Engineer: The target is a Streptomyces DUF6221 family protein: MTDIADFLRARYTEDRARVGQWHDLECDIHEHLGGDLAGAIAAAEMLSAVPGAVCSCGGPESVLADLDAKERIVNDFAEASRCWDPDPETWYEVADGCAAALHRALRLLAVPFAAHPDYDARWRP

The starting binder is a nanobody: QVQLVESGGGLVQPRGSLRLSCAASGFTEDPYLMSWYRQAPGKEREMVSTIVLFFRPENYSDSVKGRFTISRDNAKNTVYLHMNSLKPEDTAVYYCNARTESRRPWGQGTQVTVSS

Predicted starting complex, target first:
Amino acid sequence: MTDIADFLRARYTEDRARVGQWHDLECDIHEHLGGDLAGAIAAAEMLSAVPGAVCSCGGPESVLADLDAKERIVNDFAEASRCWDPDPETWYEVADGCAAALHRALRLLAVPFAAHPDYDARWRP
Amino acid sequence: QVQLVESGGGLVQPRGSLRLSCAASGFTEDPYLMSWYRQAPGKEREMVSTIVLFFRPENYSDSVKGRFTISRDNAKNTVYLHMNSLKPEDTAVYYCNARTESRRPWGQGTQVTVSS
Repeated sequence: MTDIADFLRARYTEDRARVGQWHDLECDIHEHLGGDLAGAIAAAEMLSAVPGAVCSCGGPESVLADLDAKERIVNDFAEASRCWDPDPETWYEVADGCAAALHRALRLLAVPFAAHPDYDARWRP
Repeated sequence: QVQLVESGGGLVQPRGSLRLSCAASGFTEDPYLMSWYRQAPGKEREMVSTIVLFFRPENYSDSVKGRFTISRDNAKNTVYLHMNSLKPEDTAVYYCNARTESRRPWGQGTQVTVSS
């Protein structure tokens, strides 16, 4: 069984590799190409191949920022020491609540990938 | 039916080692936490170690830190308790507990006896 955190990391890696294809339909690339979707995709791929390259729409930057935030959520929860460092007399109550909340957050983040063959139906929120 | 089955208990000499297993089956909700508890005769059940199934580090009671290690089989819902440097004070029935959003089942327990 794939760990939900590992599942999400894999999905975000895949999405990050494709981020250059995401652009606003109204951006300079799309307006210049006159609505040619294939041309717009090719231009976006060329821009994503050049480090630091951007277009005026901010589309790839917005997608990258979203992916960074989601990966940080997954990694911070997966390595969060705060859930594991409560008072010895109440640590299991704090750890339980923290773990339940983290698990629910990860299950919600996994919803967009429910059709993926590695998705576990037991994750459904 | 949701089931937790402990195994691996037995009689061991002081300073010996054992590995307990807790096999989970029948879960329709993903468990997020599994724990080992123990209960010595005449005493209340106490937490020994806990693992959140997707997070690190694990947690341990002070009485077992450095001697016991909890781990998970990545294949599925099986959790181990690796017990080293066993002492007569570790003699108890060891129970596995799991938690899902709606259920908190217990296993039937496995006896660990450390001869004095």

Where do they meet?

Analyst: At a mostly helical site. Numbering each chain sequentially, the binder's CDR1 lies against target D96, H103, R122 and W123. CDR2 covers hydrophobic target residues including A78, W84, W91 and L102, and CDR3 forms salt bridges with target D96, R104 and R107. Both the structures and the effects of substitutions are inferred from a model's predictions, not measured.

Engineer: Binder F55, in CDR2, rests against target F77, A78 and L102. Tell me plainly whether F55M helps or harms binding.

Analyst: It is predicted to help, and this mutant becomes the parent. Methionine keeps target A78 and L102 but leaves F77. A flexible hydrophobic chain may fit here more easily than a ring.

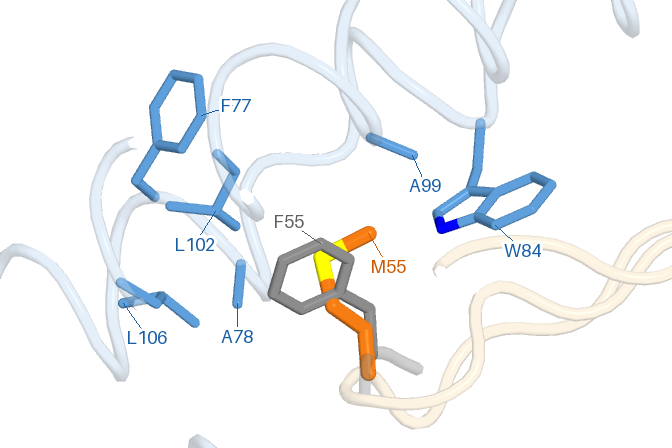
F55M near target F77, A78 and L102, with the old side chain gray, the new one orange and target residues blue. The close-ups each come from a single predicted structure, whose polar contacts are dashed; the text follows the consensus of the predictions, so the two can differ.

Engineer: In CDR2, V52 touches target W84 and A99, while L53 grazes target D3. After V52Y/L53Y, does binding go down?

Analyst: Yes, predicted binding goes down. Y52 meets target F77 and A99, and Y53 hydrogen-bonds to target R122, but the binder shifts and its D30 loses target H103. The added bulk may push it out of place.

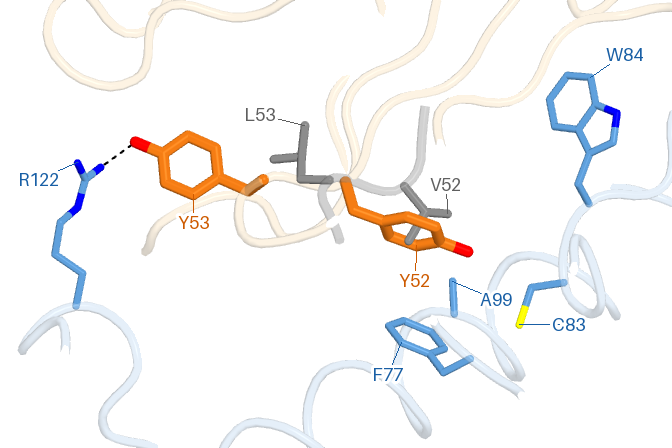
V52Y/L53Y with target F77, W84, A99 and R122.

Engineer: CDR1's L33 touches target D96, and CDR2's F54 sits among target I4, A99, L102, H103 and L106. What would you expect L33A/F54Y to do to binding?

Analyst: I would expect it to weaken it. No reliable placement emerges. Trimming the leucine or adding a hydroxyl in largely nonpolar surroundings could each be responsible.

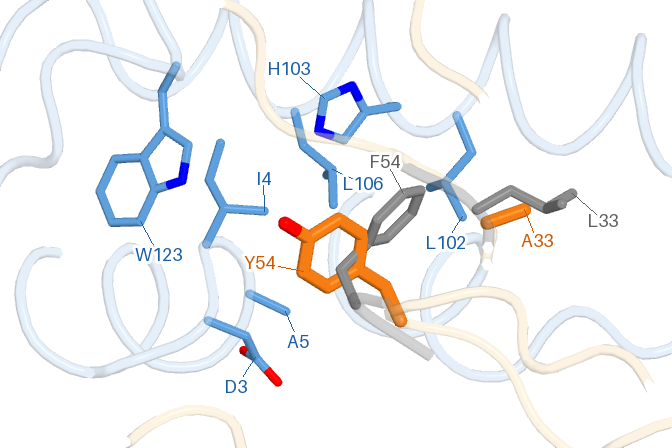
L33A/F54Y with target I4, L102, H103 and L106.

Engineer: Y32, in CDR1, hydrogen-bonds to target D96 and lies against A99, A100 and H103. Does Y32L help or harm?

Analyst: It harms predicted binding greatly, leaving the binder's position uncertain. Leucine has neither the broad ring nor the hydroxyl, and both may matter against this helix.

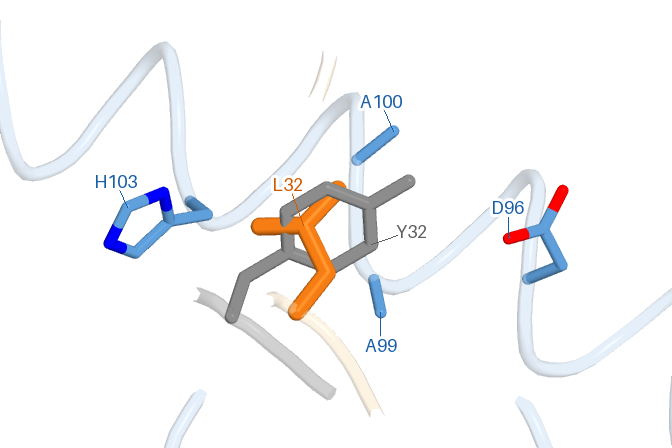
Y32L with target D96, A99, A100 and H103.

Engineer: Y32Q/F54N replaces both of those rings, which share target A99 and H103. Does binding drop?

Analyst: Yes, steeply in the prediction, and no convincing complex forms. Small polar amides probably cannot cover the surface the rings did, though I cannot divide the loss between them.

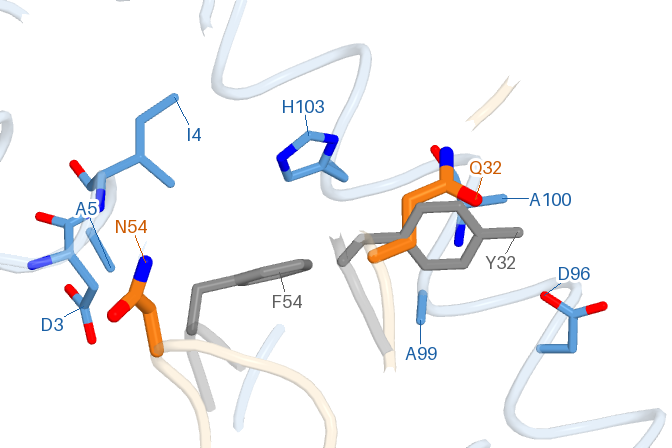
Y32Q/F54N laid onto the parent's pose, with target I4, D96, A99 and H103.

Engineer: CDR1's T28 brushes target R122, and CDR3's E101 forms salt bridges with target R104 and R107. What should T28Y/E101D do to binding, if anything?

Analyst: Weaken it, by the prediction. Y28 still only brushes target R122 and D101 keeps both bridges, but binder D30 loses target H103. The shorter acid may tug the loops out of position, although either substitution could contribute.

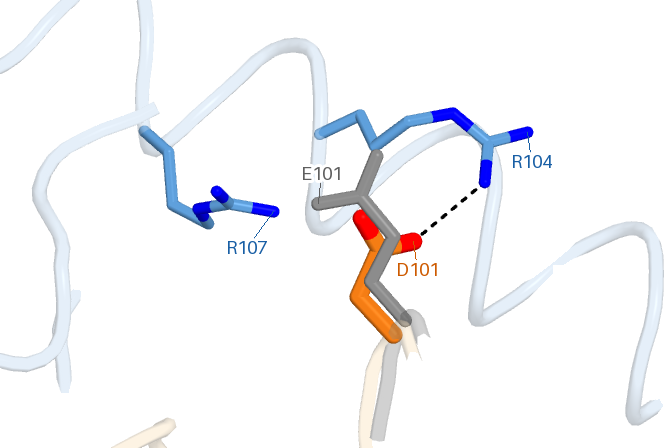
E101D with target R104 and R107.

Engineer: Binder L33 contacts target D96, while L53 hardly reaches target D3. Is L33F/L53F a help or a harm?

Analyst: A large predicted harm. The binder has no dependable placement, so there are no new contacts to read. One or both rings may be too bulky.

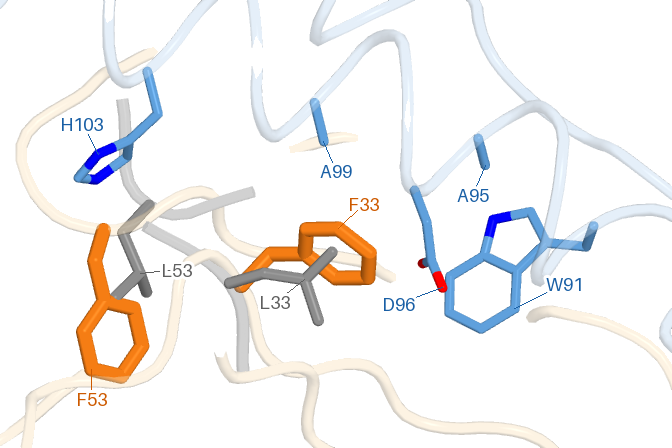
L33F/L53F with target W91, A95, D96 and A99.

Engineer: Binder F54 occupies the patch around target L102 and L106, and CDR2's E58 skims target W84. After F54K/E58W, does binding fall?

Analyst: Yes, modelled binding falls sharply, without a trustworthy pose. Putting lysine's charge into a hydrophobic patch is a likely cost, but the tryptophan's effect is not separated from it.

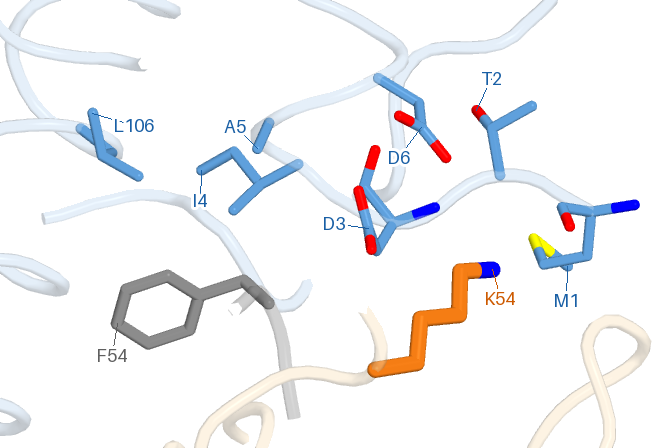
F54K laid onto the parent's pose, with target D3, I4 and L106.

Engineer: CDR1's P31 lightly touches target H103 and R122, as binder E58 does target W84. What do you expect from P31D/E58Q?

Analyst: I expect much weaker binding, and the complex is poorly defined. Such faint contacts do not explain the loss. Proline may hold CDR1 in shape, but this pair cannot establish that.

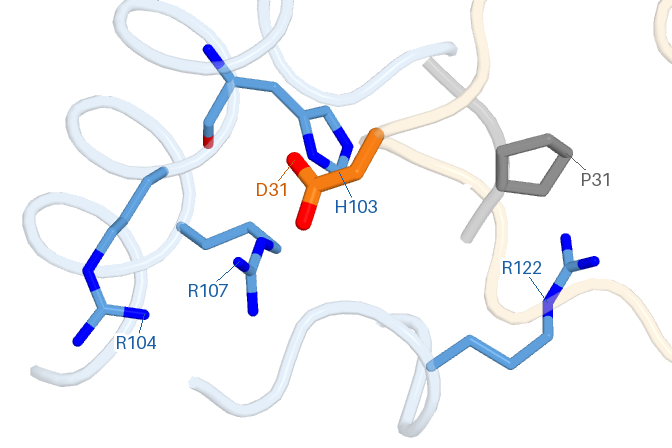
P31D laid onto the parent's pose, with target H103, R107 and R122.

Engineer: Take E101D alone, at the bridges to target R104 and R107. Does it help or harm?

Analyst: It harms predicted binding. Both bridges survive, but binder M55 loses target A78. Glutamate's extra reach may let the charges pair without disturbing the fit elsewhere.

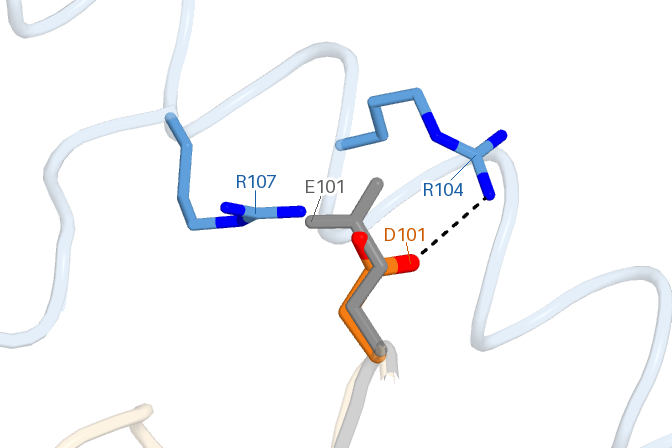
E101D beside target R104 and R107.

Engineer: In this parent, CDR2's R56 has no lasting contact with the target. Does binding go down with R56G?

Analyst: No, it is predicted to go up, and this becomes the parent. Glycine makes no steady contact either. Binder L33 and T50 gain target Y92, and binder R72 pairs with target D3, while binder M47 loses target Y92 and binder T50 and N59 lose target W84. Glycine's backbone freedom may let the loop settle better.

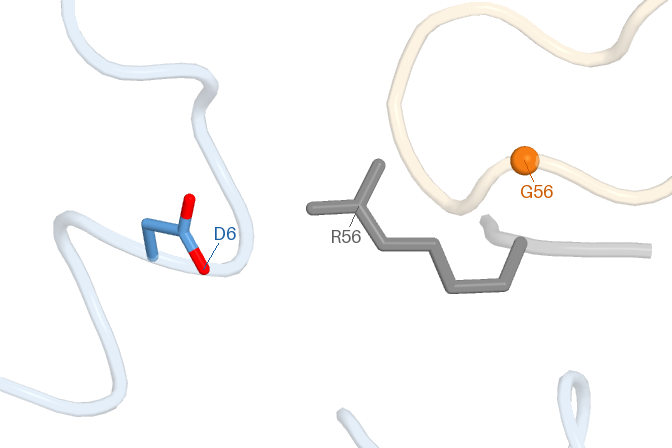
R56G with target D6.

Engineer: CDR1's E29 grazes target R122, and binder F54 still meets target I4, A99, L102, H103 and L106. What would E29D/F54L do?

Analyst: Greatly weaken binding, as modelled. D29 only grazes target R107 and R122, and L54 keeps just target I4 and H103. Binder D30 loses target H103, and binder R72 its salt bridge. Leucine probably underfills the patch, though E29D may share the blame.

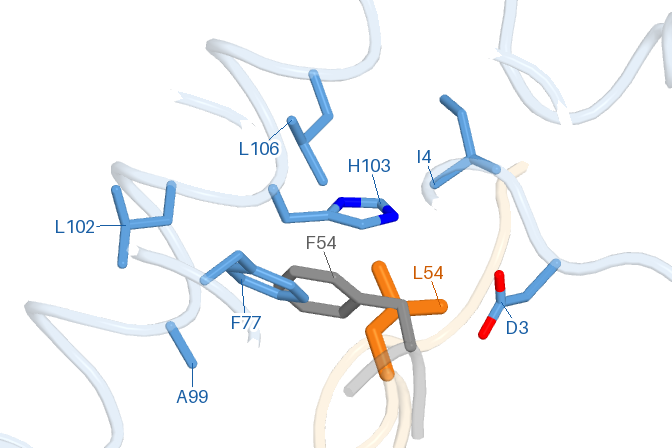
F54L with target I4, A99, L102, H103 and L106.

Engineer: Binder L33 now lies against target Y92 and D96, and CDR2's P57 against target W84. Tell me whether L33M/P57I helps or harms.

Analyst: It helps in the prediction and becomes the parent. M33 touches target A95 and D96, and I57 keeps target W84. Binder R104 gains a bridge to target D96, while target Y92 trades binder T50 and R99 for M47. Either new hydrophobic chain may follow the surface better.

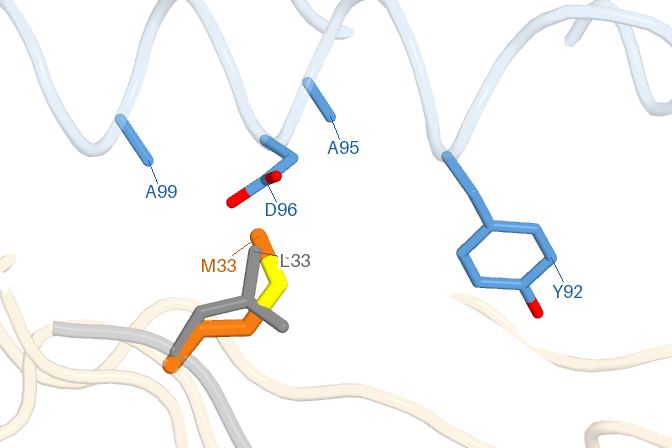
L33M with target Y92, A95 and D96.

Engineer: CDR1's D30 hydrogen-bonds to target H103 and W123, and holds target R122 by a salt bridge and a backbone hydrogen bond. It also sits near the like charge of target D120. After D30P, does binding decline?

Analyst: Yes, computed binding declines. Proline nestles against target H103, R107, R122 and W123 but makes none of those polar bonds. They apparently outweigh any repulsion from target D120.

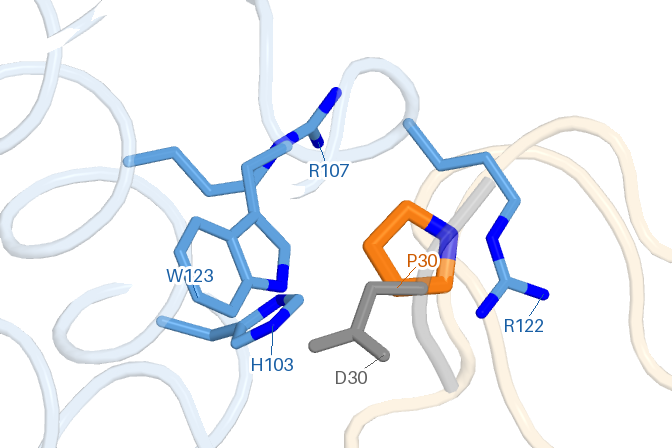
D30P with target H103, R107, R122 and W123.

Engineer: Binder Y32 hydrogen-bonds to target D96, and binder M33 touches target A95 and D96. What is your expectation for Y32F/M33Y?

Analyst: Much weaker predicted binding. F32 keeps target A99, A100 and H103, while Y33 takes over the bond to target D96 and touches A99. Binder M47, V52 and R99 each lose packing. Moving the hydroxyl seems a poor substitute, and a ring at 33 may crowd its neighbours.

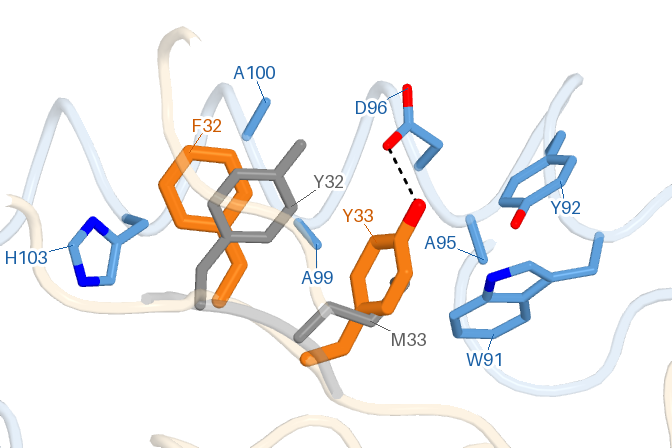
Y32F/M33Y with target A95, D96, A99 and H103.

Engineer: Binder I57 leans on target W84, and binder E101 pairs with target R104 and R107. Does I57R/E101D help or harm?

Analyst: Neither, really, in the prediction, so the parent stays. Those contacts persist, though binder M55 loses target L102. Since E101D alone hurt earlier, arginine may compensate, or this parent may tolerate the shorter acid better.

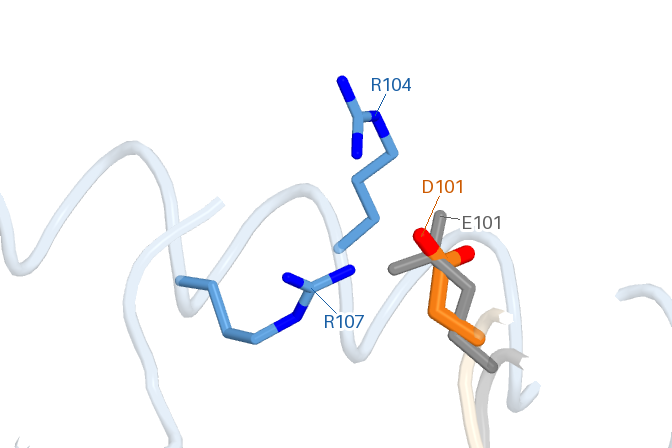
E101D near target R104 and R107.

Engineer: Binder M55 touches target A78, W84 and L102, and the binder's own R104, in CDR3, bridges to target D96. Does M55L/R104S bring binding down?

Analyst: No, predicted binding rises, making this the parent. Leucine keeps the same partners, while serine has no stable contact. Binder M33 trades target A95 for Y92, and binder M47 and R99 lose some packing. Leucine may fit more snugly, and the lost bridge may be dispensable because binder R99 still pairs with target D96. Neither substitution can claim the gain alone.

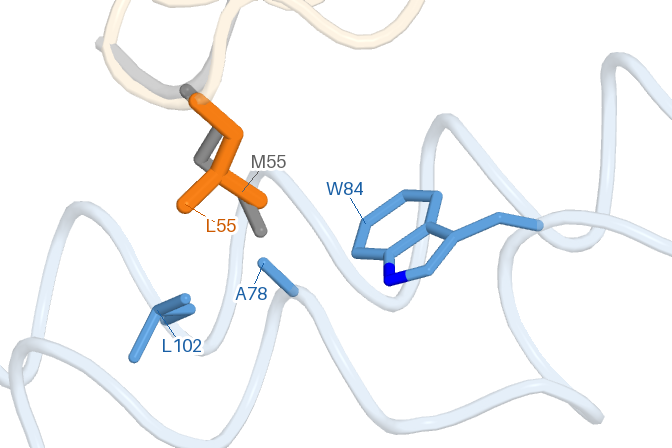
M55L with target A78, W84 and L102.

Engineer: Binder I57 now contacts target A78 and W84. What would I57D do to the strength of binding?

Analyst: It is expected to weaken it greatly. Aspartate keeps target W84 but loses A78, and binder L55 loses target W84, although binder M47 gains target W91. A short acid probably suits this nonpolar surface poorly, whereas proline, isoleucine and even arginine offer more hydrocarbon.

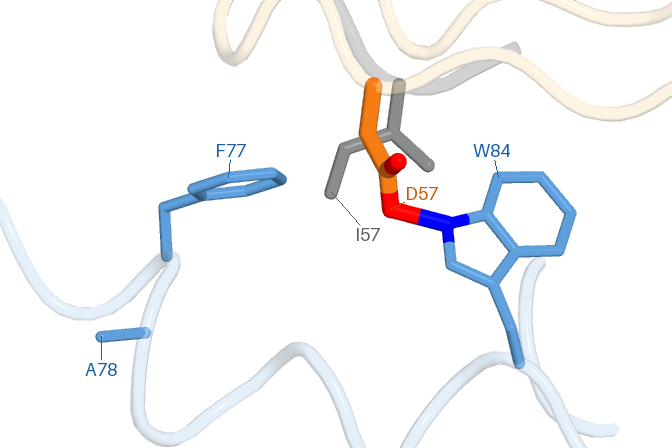
I57D with target F77, A78 and W84.

Engineer: Which design comes out best overall?

Analyst: The one carrying L33M/F55L/R56G/P57I/R104S, with a confidently modelled interface and far better predicted binding than the start: QVQLVESGGGLVQPRGSLRLSCAASGFTEDPYMMSWYRQAPGKEREMVSTIVLFLGIENYSDSVKGRFTISRDNAKNTVYLHMNSLKPEDTAVYYCNARTESRSPWGQGTQVTVSS

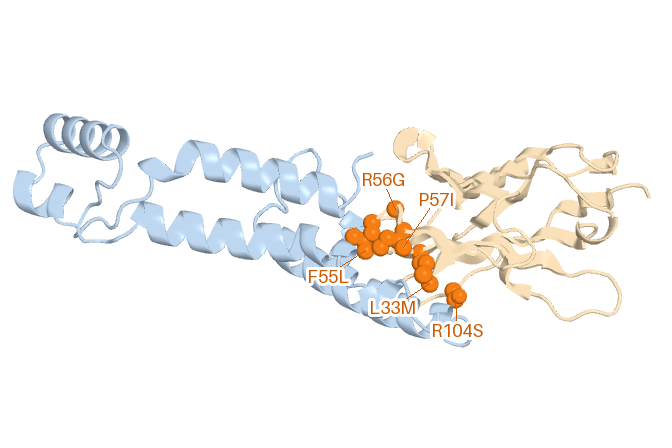
The final complex, with the target pale blue, the binder pale orange and side chains that differ from the start as orange spheres.

Engineer: What does this target want from a binder?

Analyst: The predictions favor two aromatic anchors: binder Y32, bonding to target D96 and covering A99, A100 and H103, and binder F54, against target L102 and L106. Around them they favor matched charges, with binder D30 at target H103, R122 and W123, and binder E101 reaching target R104 and R107. Binder R99 pairs with target D96, though no mutant tests it.

Near target A78, W84 and L102, they favor aliphatic side chains, leucine at binder 55 and isoleucine at 57, with glycine between. Methionine at 33 and serine at 104 also belong to the best design, but like L55 and I57 they arrive in paired substitutions.

They disfavor leucine at binder 32, proline at 30 and aspartate at 57. On the less direct evidence of double mutants, they also argue against replacing F54 or adding rings at 33, 52 and 53.